User: The target is a peptidoglycan-recognition protein from Diptera, and the site mixes greasy side chains with polar groups and charges of both signs. How can a 73-residue minibinder make up for the water it displaces from such a surface?

Target: MSTIHSDLVPNLGNGHLVIDRMQWGASDLVANKLSVPLKHPIPYVLITHIGVQSVPCYNIYKCSIKMRTIQDSAIAEKGLVDIQSNFYVGSDGYVYVGRGWNWANTYANSSLAITFMGDYGRYEPNEKQLEATQYLLAHGLTNKFIDLNYKLVAQNQTKSSKSPGANVYRIIKKWPHFYPCGMDDNPPCGSELGLPYPWNANM

Starting binder: NLEEDIEIARNMLKEIEGAYDEVIESIEQFIRQGGKFTPEEEERFVFRVKRFGGLPVLLLIFLREVKEKLEKQ

The predicted pose of the binder on its target:
């Protein structure tokens, strides 16, 4: 980062920029509709992907369009009040703000949901987005948004789902905070995550 | 490629123009209403101004990405 003006956007480190809702073009009518607070420190991190053959985005313009498309689908097709996850990570290595640090996602209301922006059963995650995710979590630890001993869980451990895709899942299973609920001889992932069964319908 | 990057830059400039137009729309509404906003209208205006101010930064970020690509060639 060598220019004097590009630092107007937060940098998590190593060029992993945080692109807020106003910048990617979130609907200006939905932000005031979130009503379920996310309690800090957050005890779980939930990893998801977009899926549905979604092609990853590799620059800030394409990822901003994808964020608007994801939000529009959540509102128009799923009847939700806003985009579902707290943060989204593009293959450009940037972090896009969804619901942010303070409002519950629709998947698990004791978790921070981080979504990889693509179908990672079909595509490989790149180093930039994997590193961006780790920098985001480090930022969350430093600011006490997430618990020092937070537990990282893949969505496919919580229900029958392909999310976050095998290509992401095999990598995050090796991360130090990975929590193996619902695997092998471990107990199922359950209500301690704040999971409504089978889905958070959020009506 | 080069043509795609030029098209993207053009589209980002169009987004900046659209954001400017939205700020103008809010100013016109304010004046037509006798210099008053409801709290909801005021929130919308503040959001539009912040978006307009932030979009040029995204263009700078994109152009840096392009510069880095070209320097590797």
């Amino acid at each position: 980062m060598s220019t004097i003006h590009s630092d107007l956007v937060p940098n998590l480190g190593n060029g992993h920029l945080v692109i807020d809702r106003m910048q990617w073009g979130a609907s200006d009518l939905v932000a005031n509709k979130l009503s379920v607070p996310l309690k800090h420190p957050i005890p779980y991190v939930l990893i998801t992907h977009i899926g549905v053959q979604s092609v990853p985005c590799y620059n800030i313009y394409k990822c901003s369009i994808k964020m608007r498309t994801i939000q529009d689908s959540a509102i128009a097709e799923k009847g939700l009040v806003d985009i579902q996850s707290n943060f989204y990570v593009g293959s450009d290595g940037y972090v896009y703000v969804g619901r942010g640090w303070n409002w519950a996602n629709t998947y698990a209301n004791s978790s921070l949901a981080i979504t990889f922006m693509g179908d990672y059963g079909r595509y490989e995650p790149n180093e930039k987005q994997l590193e961006a995710t780790q920098y985001l979590l480090a930022h969350g630890l430093t600011n006490k948004f997430i618990d020092l001993n937070y537990k990282l869980v893949a969505q496919n451990q919580t229900k029958s789902s392909k999310s976050p895709g095998a290509n992401v899942y095999r990598i995050i299973k090796k991360w130090p905070h990975f929590y193996p609920c619902g695997m092998d001889d471990n107990p199922p992932c359950g209500s301690e995550l704040g999971l409504p069964y089978p889905w958070n319908a959020n009506m | 490629n080069l043509e795609e990057d030029i098209e993207i830059a053009r589209n980002m400039l169009k987004e900046i123009e659209g954001a400017y137009d939205e700020v103008i729309e809010s100013i016109e509404q304010f004046i037509r209403q006798g210099g008053k906003f409801t709290p909801e209208e005021e929130e919308r205006f503040v959001f539009r101004v912040k978006r307009f101010g932030g979009l040029p930064v995204l263009l700078l970020i994109f152009l840096r990405e392009v510069k880095e690509k070209l320097e590797k060639q």

Reply: We can compare each mutant with the reference, meaning the best design so far. All structures and binding outcomes here are computed predictions, and none is an experimental measurement.

User: Binder Phe62, on helix 2, rests against target Asn59. Would a Phe62 to Tyr mutant outcompete the starting design?

Reply: Plausibly not; the predictions look evenly matched. Tyrosine keeps the Asn59 contact and reaches target Ile60, but the added hydroxyl seems to offer little.

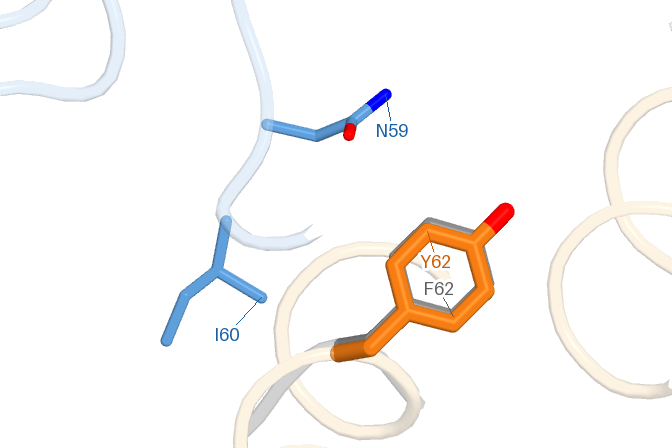
Phe62 to Tyr, with the old side chain in gray, the new one in orange, and target Asn59 and Ile60 in blue. These views use one predicted model apiece and draw its polar contacts as dashes; the text goes by what most predictions agree on, which may be fewer bonds.

User: Binder Arg44, on helix 2, grazes target Asp28 and Leu29. How does Arg44 to Leu affect the favorability of binding?

Reply: It is predicted to be about the same. Leucine settles against Leu29, perhaps trading a loose charge attraction for a similarly modest hydrophobic contact.

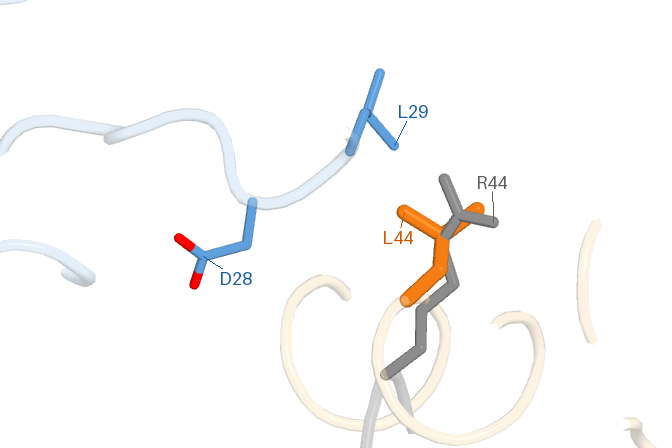
Arg44 to Leu, with target Asp28 and Leu29.

User: A turn along, binder Phe47 lies against target Met22 and Asp28. Does Phe47 to Leu give the target a stronger partner?

Reply: No, an equivalent one, as modelled. Leucine touches the same residues, which suggests that an aromatic ring is not essential here.

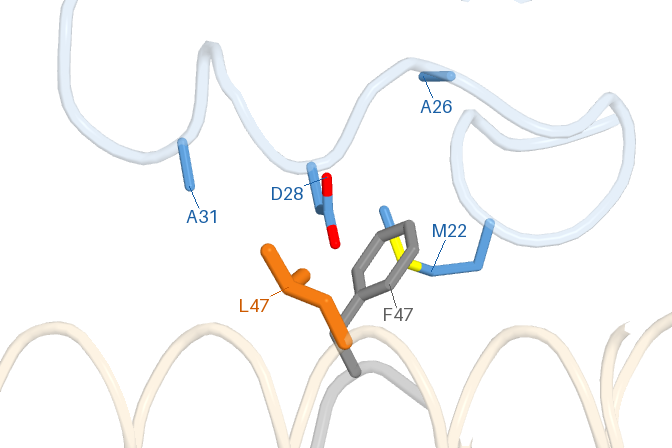
Phe47 to Leu, with target Met22, Ala26, Asp28 and Ala31.

User: Late in helix 2, binder Arg64 just brushes target Thr3 and Ser6. What is the impact of Arg64 to Lys on binding strength?

Reply: Predicted strength is essentially unaffected. Lysine keeps the charge but makes no lasting target contact, so those light touches probably matter little.

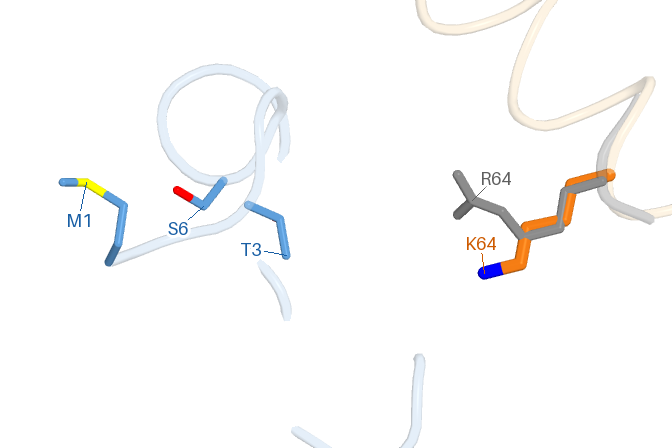
Arg64 to Lys, with target Met1, Thr3 and Ser6.

User: Would swapping that same lightly engaged Arg64 to Gln outcompete the reference?

Reply: Plausibly not; they are computed to be level. Glutamine meets target Thr3 and His5, and binder Leu60 reaches target Ile4. Contacts with this end of the target chain apparently add little.

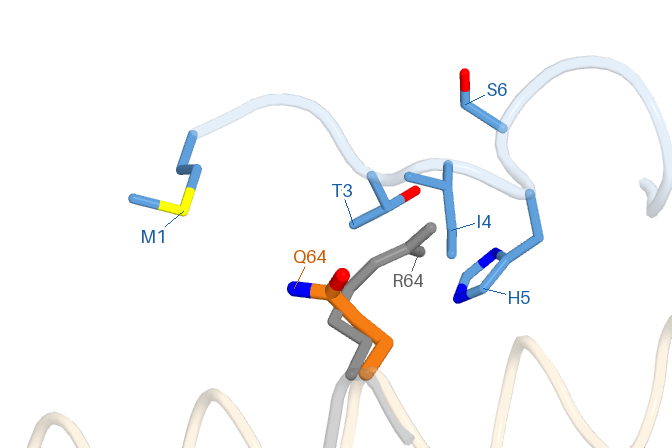
Arg64 to Gln, with target Met1, Thr3, Ile4, His5 and Ser6.

User: Binder Asn11, on helix 1, touches and hydrogen-bonds to target Tyr61, while binder Glu43, on helix 2, hydrogen-bonds to target Asn32. How do Asn11 to Phe and Glu43 to Ala together affect the favorability of binding?

Reply: It is predicted to go down. Phenylalanine still touches Tyr61 but cannot form the hydrogen bond, and alanine loses hold of the target. Binder Arg51 also loses its bond to the backbone of target Met22. The missing hydrogen bonds are a likely cause, though neither swap can be blamed alone.

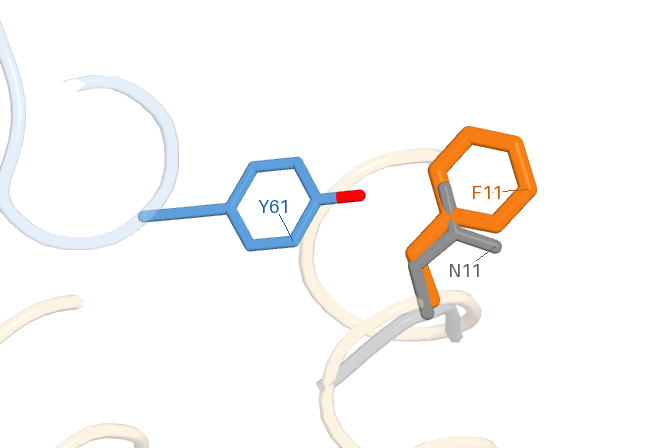
Asn11 to Phe, with target Tyr61.

User: Binder Val57, on helix 2, sits against target Leu8. Could you check whether Val57 to Ile makes a stronger partner?

Reply: It makes an equivalent one in the prediction. Isoleucine also sits against Leu8, and its extra carbon appears to find nothing new.

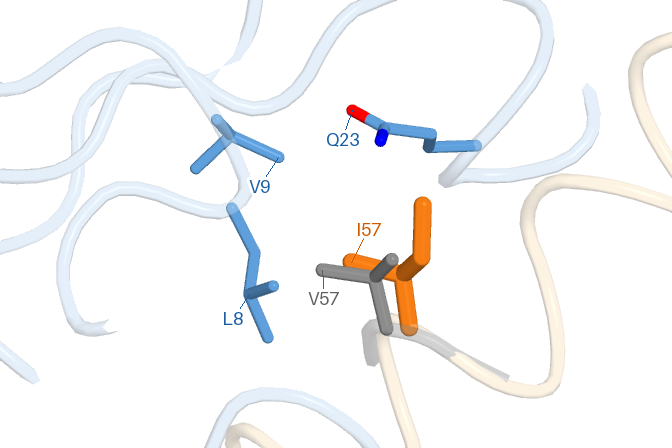
Val57 to Ile, with target Leu8, Val9 and Gln23.

User: Binder Glu15, on helix 1, forms a salt bridge with target Arg68, and binder Leu55, on helix 2, skims target Gln23. Identify the impact of Glu15 to Lys with Leu55 to Arg.

Reply: Predicted binding strength decreases sharply. The binder can no longer be placed reliably, so there are no new contacts to read. Replacing Arg68's acidic partner and adding positive charge nearby plausibly turns attraction into repulsion, but the swaps' separate effects are unknown.

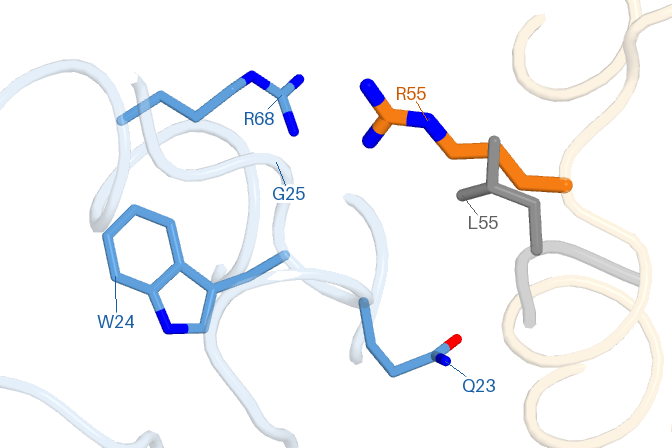
Leu55 to Arg, with target Gln23, Trp24, Gly25 and Arg68.

User: Back at binder Val57, beside target Leu8, would Val57 to Tyr outcompete the reference?

Reply: Plausibly not; the modelled pair look evenly matched. Tyrosine keeps the Leu8 contact, so the position seems to have room for bulk without rewarding it.

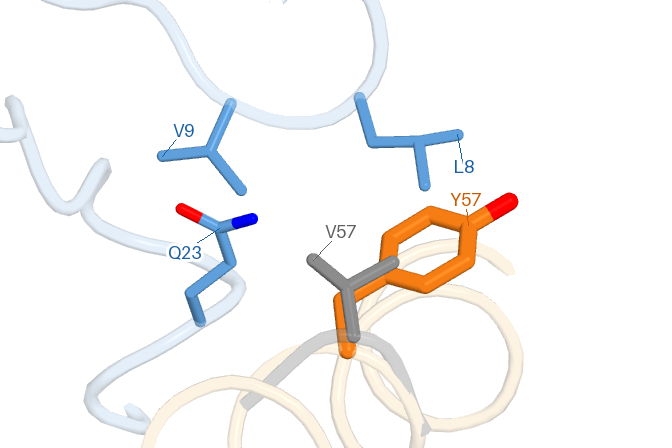
Val57 to Tyr, with target Leu8, Val9 and Gln23.

User: Binder Leu55 hardly reaches target Gln23, and binder Val57 leans on target Leu8. How does combining Leu55 to Ile with Val57 to Lys affect the favorability of binding?

Reply: It goes up in the prediction, and this mutant replaces the starting design as the reference. Ile55 has no persistent target contact, Lys57 still touches Leu8, and binder Arg44 now lies against target Asp28. Lysine's carbon stem may preserve packing while its charged tip stays in water, but the contacts don't explain the gain, and neither swap can take sole credit.

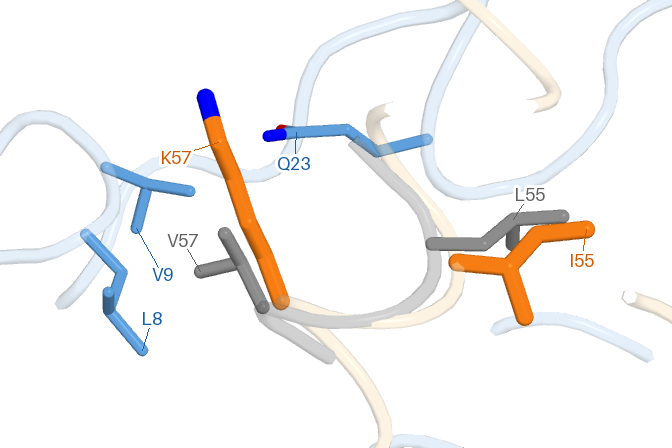
Val57 to Lys and Leu55 to Ile, with target Leu8, Val9 and Gln23.

User: In this reference, binder Glu65 on helix 2 touches target Asn59, Ile60 and Tyr94. It hydrogen-bonds to Tyr94 and the Ile60 backbone, and lies near the like charge of target Asp92. Does Glu65 to Met make a stronger partner?

Reply: No, it is predicted to make a far weaker one. Methionine only grazes Asn59, and binder Arg51 loses its bonds to the backbone of target Met22 and Gln23, although some contacts form elsewhere. The carboxylate's hydrogen bonds probably outweigh any repulsion from Asp92.

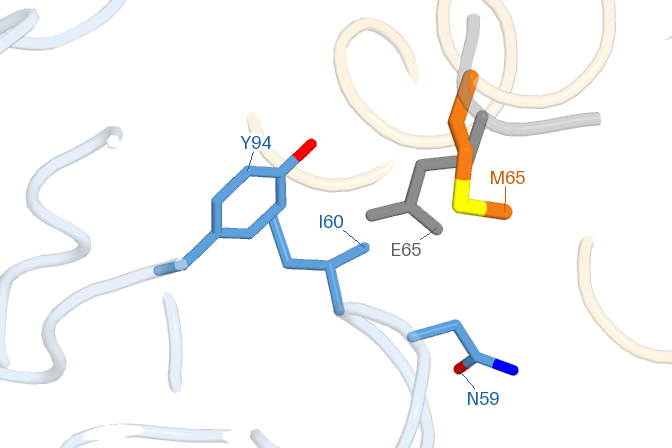
Glu65 to Met, with target Asn59, Ile60 and Tyr94.

User: Binder Phe62 still rests on target Asn59. What does Phe62 to Tyr do to binding strength in this background?

Reply: Computed strength hardly changes. Tyrosine again adds target Ile60 to the Asn59 contact, apparently too small an addition to matter.

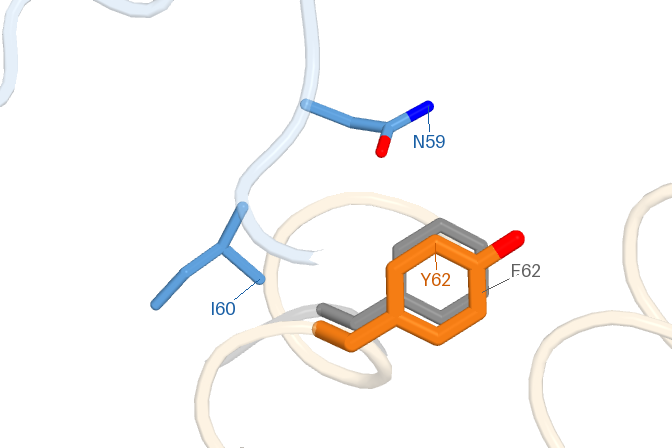
Phe62 to Tyr, with target Asn59 and Ile60.

User: Binder Leu58, on helix 2, nestles against target Gln23 and Ile60. Would Leu58 to Asn outcompete the reference?

Reply: Yes, the prediction suggests it would, and it becomes the reference, keeping Ile55 and Lys57. Asparagine retains leucine's contacts and hydrogen-bonds to target Ser64 and to both the side chain and backbone of Gln23. It probably satisfies polar groups that leucine could only cover.

Elsewhere, binder Asn11 regains its bond to target Tyr61. Binder Arg51 gives up its bonds to the backbone of target Met22 and Gln23 but also moves away from the like charge of target Arg68, which may contribute.

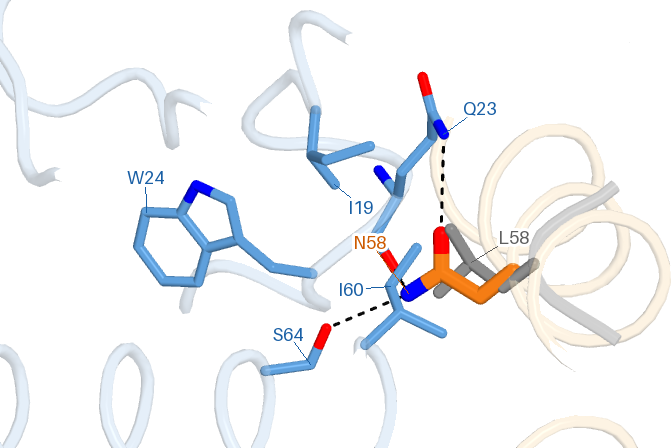
Leu58 to Asn, with target Ile19, Gln23, Trp24, Ile60 and Ser64.

User: Binder Gly18, on helix 1, has no regular contact with the target. How does Gly18 to Asp affect the favorability of binding?

Reply: It is expected to stay about the same. Aspartate doesn't engage the target either, which is presumably why.

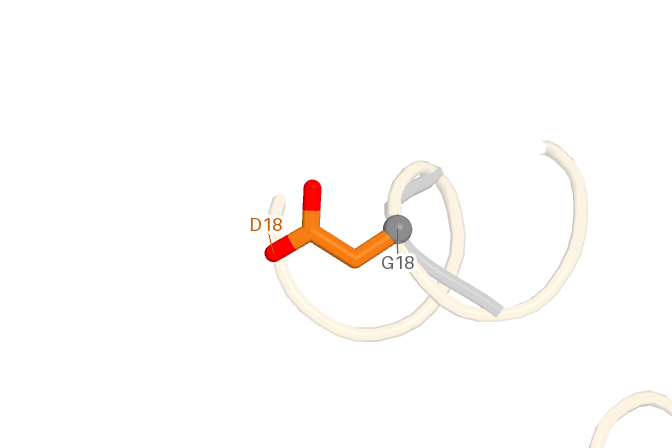
Gly18 to Asp, with no target residue near enough to be drawn.

User: With Asn58 in place, binder Phe62 only brushes target Ile60. Does Phe62 to Tyr give a stronger partner here?

Reply: No, an equivalent one by prediction. Tyrosine sits more fully against Ile60, but this position seems indifferent to which of the two rings it carries.

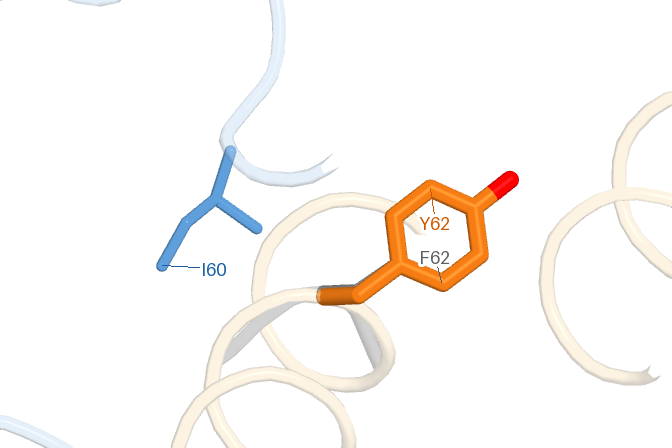
Phe62 to Tyr, with target Ile60.

User: Binder Arg51, on helix 2, now lies along target Met22 and Gly25, hydrogen-bonds to the backbone of target Ala26, and forms a salt bridge with target Asp28. Identify the impact of Arg51 to Leu.

Reply: Predicted binding strength falls steeply. Leucine keeps the Met22 and Gly25 contacts but loses the hydrogen bond and the salt bridge. Arginine's charged head therefore seems to supply something that packing alone cannot.

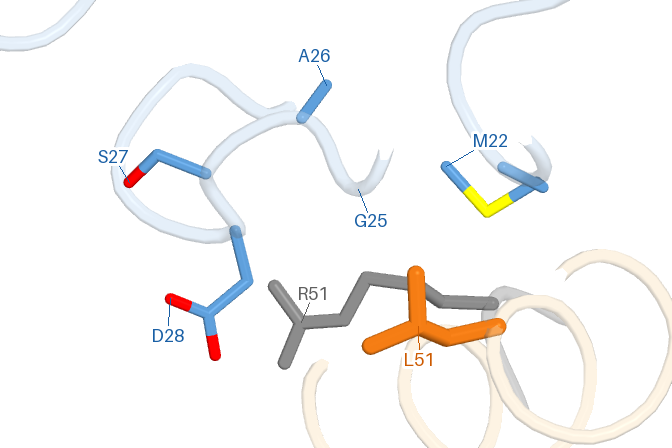
Arg51 to Leu, with target Met22, Gly25, Ala26, Ser27 and Asp28.

User: Which design comes out best overall?

Reply: The one carrying Leu55 to Ile, Val57 to Lys and Leu58 to Asn. It is predicted to bind far better than the start, and its interface is modelled with confidence.

Final binder: NLEEDIEIARNMLKEIEGAYDEVIESIEQFIRQGGKFTPEEEERFVFRVKRFGGIPKNLLIFLREVKEKLEKQ

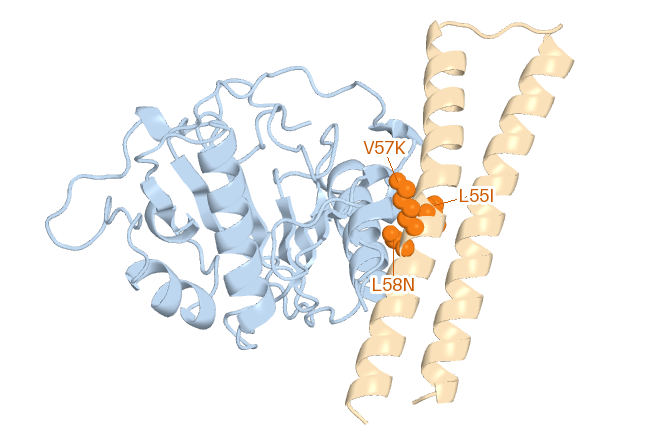
The whole final complex, with the target in pale blue, the binder in pale orange, and side chains that differ from the start as orange spheres.

User: So what does this target want from a binder?

Reply: The predictions favor well-matched polar side chains along helix 2. The clearest cases are arginine at binder position 51, facing target Asp28 and the Ala26 backbone; asparagine at 58, bonding to target Gln23 and Ser64; and glutamate at 65, bonding to target Tyr94. At each, the hydrophobic alternative fares worse.

They also favor keeping binder Glu15 opposite target Arg68, and binder Asn11 and Glu43 opposite target Tyr61 and Asn32, though that evidence comes from paired swaps. Binder Ile55 and Lys57 are likewise supported only as a pair.

Hydrophobic packing surrounds these bonds. Binder Ile8 and Met12 cover target Tyr61, and binder Ile61 meets target Val9, Leu17, Ile60 and Tyr94, although no swap tests those binder positions. Either phenylalanine or leucine serves at binder position 47, and the swaps at 18, 44, 62 and 64 make little difference, as does extra bulk at 57.

The predictions argue against trading a hydrogen-bonded side chain for a merely greasy one and, more tentatively, against placing positive charge near target Arg68.